Side-chain swaps in a minibinder for a bacteriocin immunity protein

The target is a bacteriocin immunity protein from Ligilactobacillus: MTEEQEKLLDISIELGELANQADLYADLLDAYIMDLRRGEPTAQAYLIKLLPKLRDALSSHSKDLYKLSDTVCPED

The starting binder is: NLRNMSKEELIEELKKAIKELEKIAKKQKDKYIKEKIKEKVEAAKDLIKEDPEKLALINQISKLRNYINFFQ

Computed backbone of the complex, before any changes:
């Protein structure tokens, strides 16, 4: 495997990781949306605790995507 | 670092992640969170049966570890 092929494989794996992180966030939101629709008594409290974690995770996710973009094309 | 592991090592890592996530699922009180976790566990178990390639194993380990890390 060439050095270039090795770099592309690393990038592919990192893209997959970022996609899997986004899938996790979507799964968590879906579960809490179902709780809200069913009128679960704790749904609002869980959502209030979850939203700051999701905000921080999405901010970190964005930064990780920009960093990966720079890895692919270092000049921008 | 998953990329440097053999297929056999990746299968063992996936089995470890399955066990950890099953433990987390037992502690979950939220029905839909528990269901989401169980779906990921079953998909990982099914993958092991399918003679998977290394990249598929790496991806599946990533999915389970994301859940584990979030709930720790």

All structures and effects on binding described here are computed, and none has been tested by experiment.

Trial 1 applies R3M+F71Y to the starting binder, our initial working design. Binder R3 forms salt bridges with target E6 and D10 and lies against L9 and I13, while binder F71 touches target L28. What happens when both change?

Prediction: Binding is much weaker, and no reliable bound structure emerges. Methionine cannot pair with the acidic residues, a plausible cost, though the two swaps cannot be separated here.

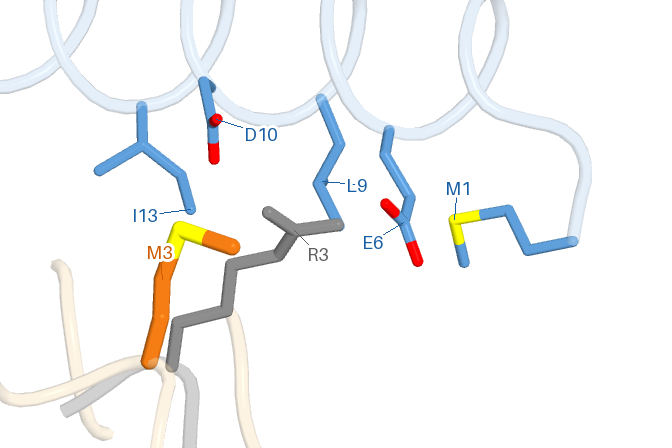
R3M near target M1, E6, L9, D10 and I13, with the old side chain gray, the new one orange and target residues blue. Here and below, any dashes link polar atoms that lie close in one sampled model; only those that persist from model to model count as bonds in the text.

Trial 2 is D30H. The binder's loop residue D30 sits near the like charge of target D35. What does histidine do there?

Prediction: Binding hardly changes. H30 hydrogen-bonds to target D35 and meets target A31 and Y32, but binder N59 loses its hydrogen bond to target N20. Gain and loss may cancel.

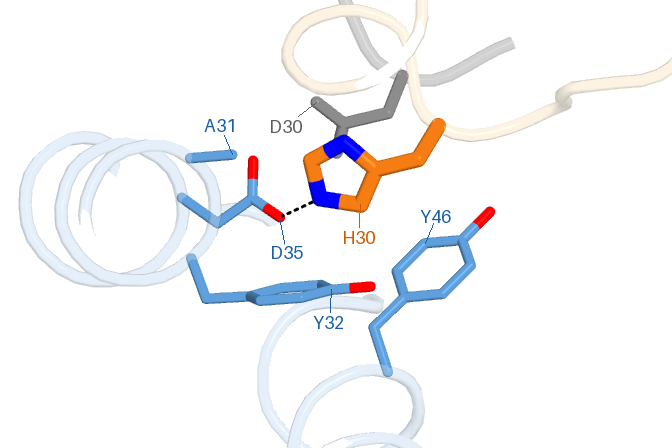
D30H near target A31, Y32, D35 and Y46.

Trial 3 is Y32L+F71I. Binder Y32 rests on target A31, M34, D35 and R38, hydrogen-bonding to R38, and binder F71 meets target L28. Can aliphatic side chains stand in for both rings?

Prediction: Binding is far weaker, with no dependable placement of the binder. Losing tyrosine's broad face and hydroxyl could matter, as could losing the ring at 71.

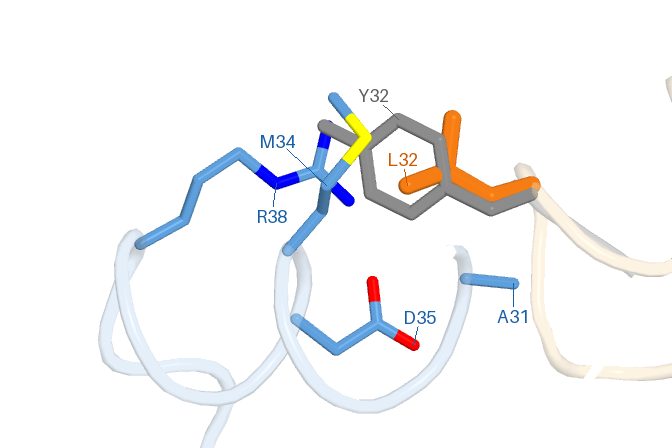
Y32L near target A31, M34, D35 and R38.

Trial 4 is I33F+F71Y. Binder I33 touches target A31, and binder F71 touches target L28. How do larger side chains fare?

Prediction: Binding stays about level. F33 reaches target L24 and L28, while Y71 makes no lasting contact. Binder K36 loses its salt bridge to target D27, and contacts with target I13 and N20 also go. The new packing may offset these losses.

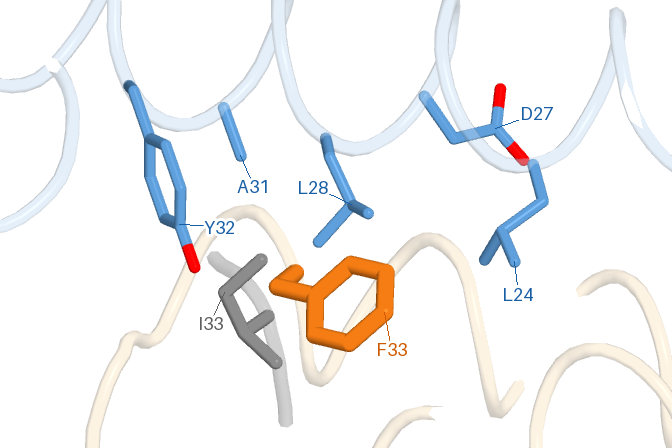
I33F near target L24, D27, L28, A31 and Y32.

Trial 5 makes F71I alone. Binder F71, near the end of helix 3, lies on target L28. Does the shape of this hydrophobic residue matter?

Prediction: Binding is weaker. I71 still touches target L28 and binder F70 gains target A57, but binder S62 loses its hydrogen bond to target N20. A flat ring may fit here better than a branched chain.

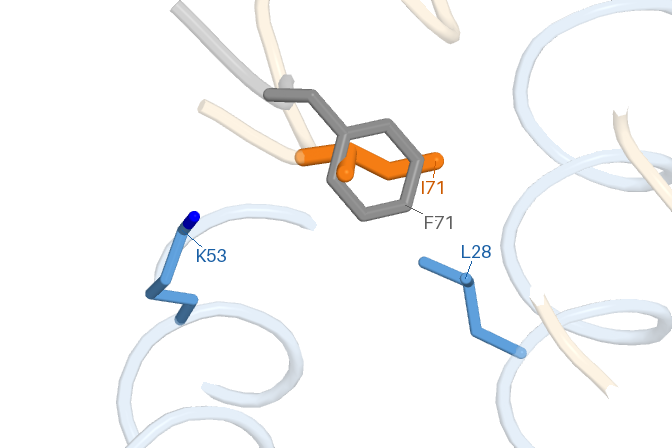
F71I near target L28 and K53.

Trial 6 is S62K+Y67W. Binder S62 hydrogen-bonds to target E17 and N20, and binder Y67 lies against target L24 and D27, hydrogen-bonding to D27. What does extra bulk bring?

Prediction: The pair weakens binding. W67 extends to target L28 and K62 touches target E17, but the hydrogen bonds from both positions disappear, as does the one from binder N59 to target N20. These polar losses may outweigh the added packing.

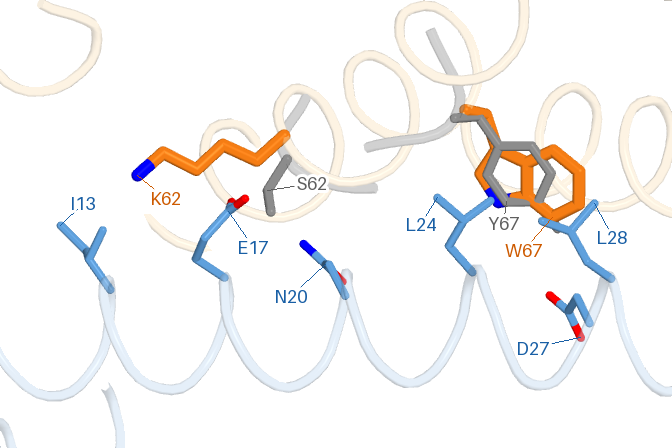
Y67W and S62K near target I13, E17, N20, L24, D27 and L28.

Trial 7 is R3E+K63Y. Binder R3 pairs with target E6 and D10, and binder K63 leans on target N20. What follows from replacing these positive charges?

Prediction: Much weaker binding follows, without a trustworthy model of the complex. Glutamate would face two acids, making repulsion a likely cause, although tyrosine could also crowd target N20.

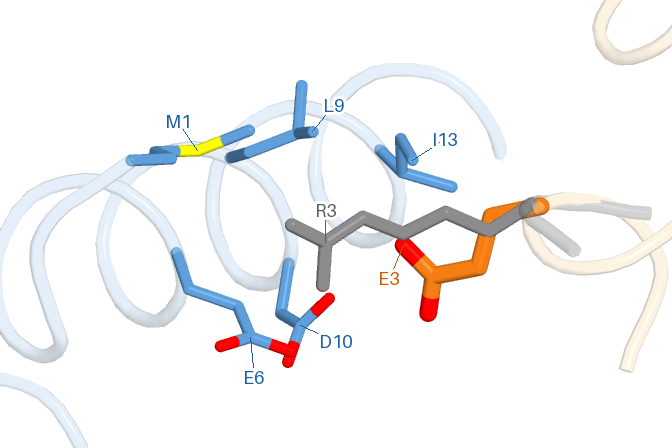
R3E near target M1, E6, L9, D10 and I13.

Trial 8 is K36N+F70R. Binder K36 forms salt bridges with target D27 and D30, while binder F70 nestles among target L24, L28, L50 and K53. How does moving the positive charge play out?

Prediction: Binding becomes far weaker, and the binder's position is uncertain. Asparagine gives up the salt bridges, and arginine brings charge to a leucine-rich patch. Either could be responsible.

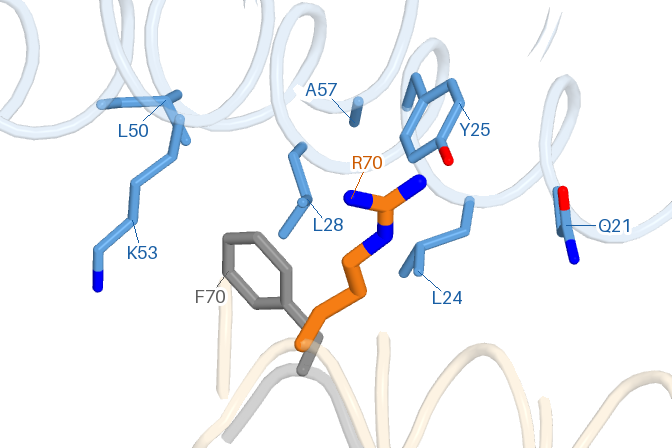
F70R laid onto the earlier design's pose, near target Q21, L24, Y25, L28, L50, K53 and A57.

Trial 9 is K63G. Binder K63, in helix 3, rests against target N20. What if its side chain is removed?

Prediction: Binding is stronger, and this becomes the working design. G63 only grazes target N20, binder L55 leaves target I13, and binder N59 loses a hydrogen bond to target N20. The contacts do not explain the gain, especially as glycine usually destabilizes helices. Perhaps less bulk lets this helix settle more comfortably.

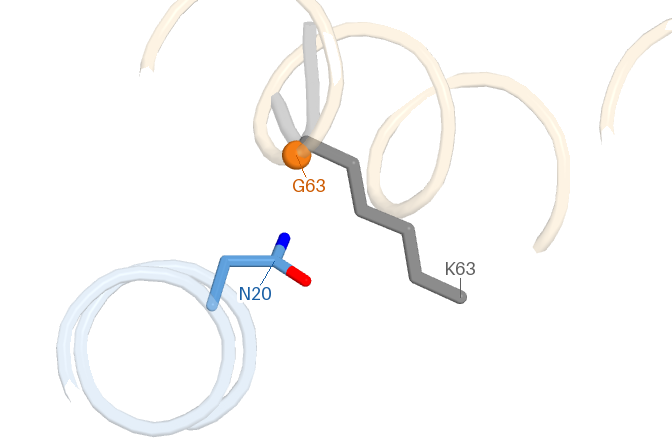
K63G near target N20.

Trial 10 makes K36Q in the design now carrying G63. Binder K36 pairs with target D27 and D30. Can a neutral polar residue do that job?

Prediction: Weaker binding results. Q36 touches target D27 and hydrogen-bonds to its backbone, but both salt bridges are gone. This acidic patch appears to favor a positive charge.

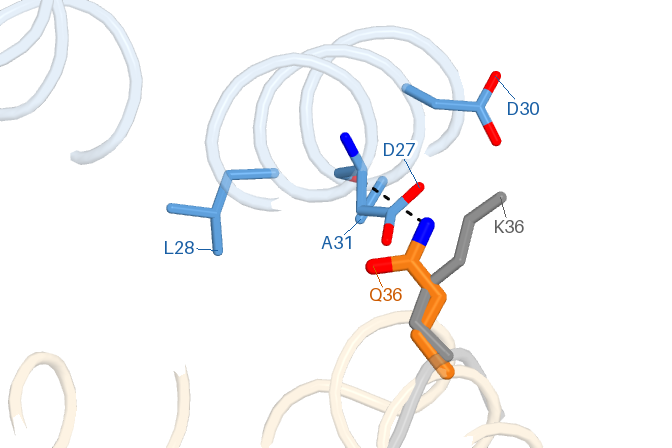
K36Q near target D27, L28, D30 and A31.

Trial 11 is K40Y+F71R. Binder K40 forms a salt bridge with target D27, and binder F71 covers target L28. What comes of trading charge and ring between these positions?

Prediction: Binding is much weaker, with no convincing docked arrangement. Both the lost salt bridge and the charge placed beside a leucine may contribute.

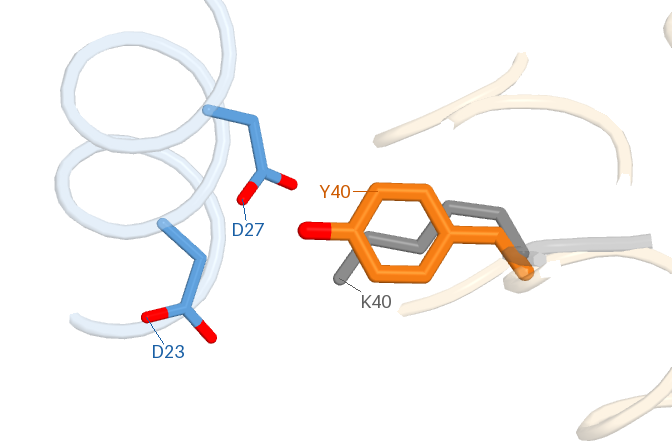
K40Y laid onto the earlier design's pose, near target D23 and D27.

Trial 12 is F71L. Binder F71 still contacts target L28. How does leucine compare?

Prediction: This swap alone makes binding far weaker and leaves the complex poorly defined. Together with F71I, it suggests that hydrophobicity is not enough and aromatic shape matters, though a small contact hardly explains so large a drop.

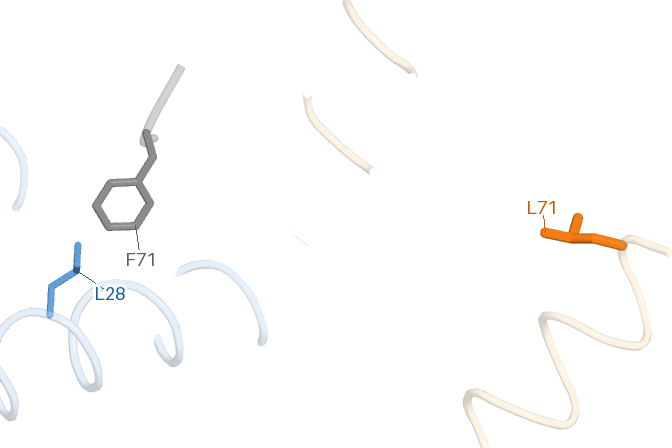
F71L laid onto the earlier design's pose, near target L28.

Trial 13 is N66L+Y67W. Binder N66 now only brushes target E17, N20, Q21 and L24, while binder Y67 lies on target L24 and D27, hydrogen-bonding to D27. What does a more hydrophobic pair do?

Prediction: Binding strengthens, and both swaps join G63 in the working design. L66 settles against target N20 and Q21. W67 gives up the hydrogen bond but spans target L24, D27 and L28. More buried surface is a likely reason, though neither swap can take sole credit. W67 also appeared in trial 6, so its company seems to matter.

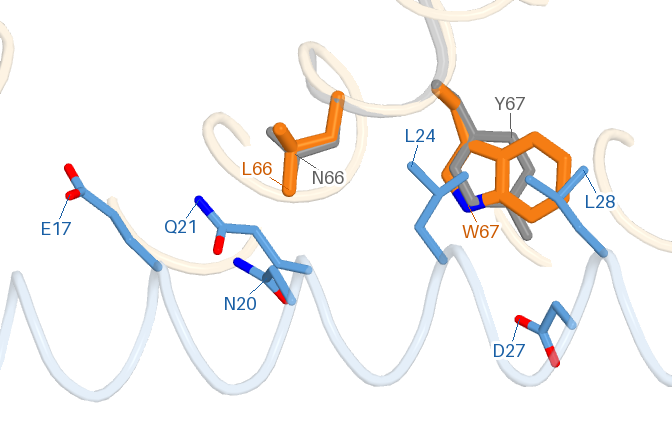
Y67W and N66L near target E17, N20, Q21, L24, D27 and L28.

Trial 14 is E35M. Binder E35, in helix 2, has no persistent contact with the target. Does replacing it register?

Prediction: Binding is essentially unchanged, and the swap is not kept. Binder R3 gains a salt bridge to target E6, but M35 itself stays off the interface, which probably explains the indifference.

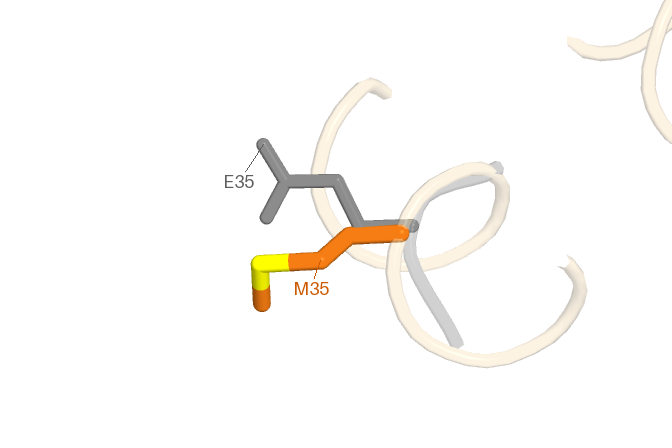
E35M, with no target residue close enough to be drawn.

Trial 15 returns to D30H, with binder D30 still near target D35. How does it fare alongside G63, L66 and W67?

Prediction: This time binding is weaker. H30 again hydrogen-bonds to target D35 and touches target A31 and Y32. However, binder Y32 loses its packing on target D35, and binder K36 its packing on target D30. Histidine may unsettle its neighbors in this background.

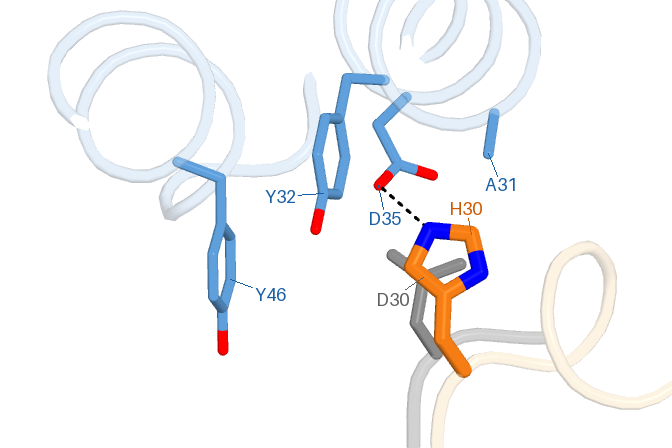
D30H near target A31, Y32, D35 and Y46.

Trial 16 is W67M. Binder W67 stretches across target L24, D27 and L28. What does a slimmer, flexible side chain offer?

Prediction: Binding weakens. M67 reaches only target L24, and binder R3 loses a hydrogen bond to the backbone of target E6. The broad ring probably covers this surface more fully.

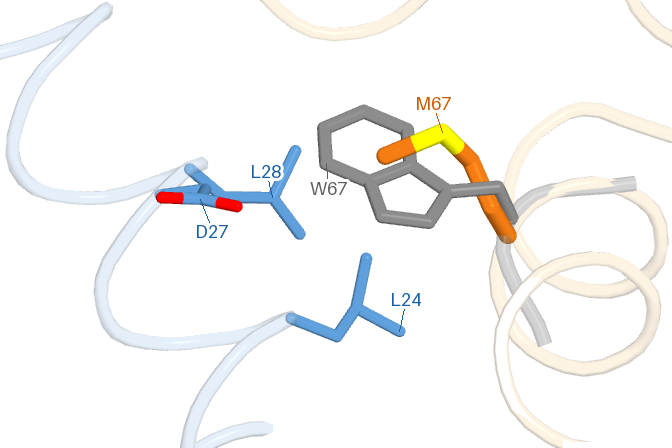
W67M near target L24, D27 and L28.

The best design overall is that of trial 13, carrying K63G+N66L+Y67W. Its predicted binding is much stronger than the starting binder's, and its interface is modeled with confidence.

Its sequence is: NLRNMSKEELIEELKKAIKELEKIAKKQKDKYIKEKIKEKVEAAKDLIKEDPEKLALINQISGLRLWINFFQ

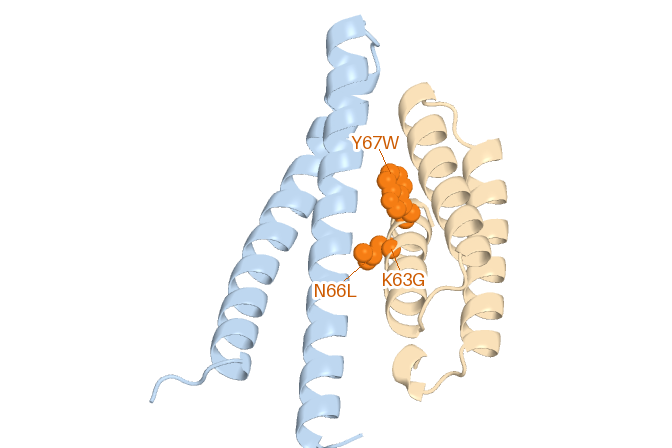
The final complex, with the target pale blue, the binder pale orange and side chains that differ from the start as orange spheres.

What does this target want from a binder? The predictions favor aromatic cover for its leucine-rich patch at L24, L28 and L50, supplied by binder W67, F70 and F71. Beside target N20 and Q21, they favor glycine at binder 63 and leucine at 66, the latter tried only with W67. They also favor lysine at binder 36, facing target D27 and D30.

Binder R3 by target D10, K40 by target D27, and Y32 by target M34 and R38 look worth keeping, although each, like F70, was changed only in a paired swap. The predictions argue against aliphatic replacements at binder 67 and 71 and, less directly, against charges facing the leucines or an acid at position 3. They give no reason to put histidine at binder 30, despite the hydrogen bond it adds.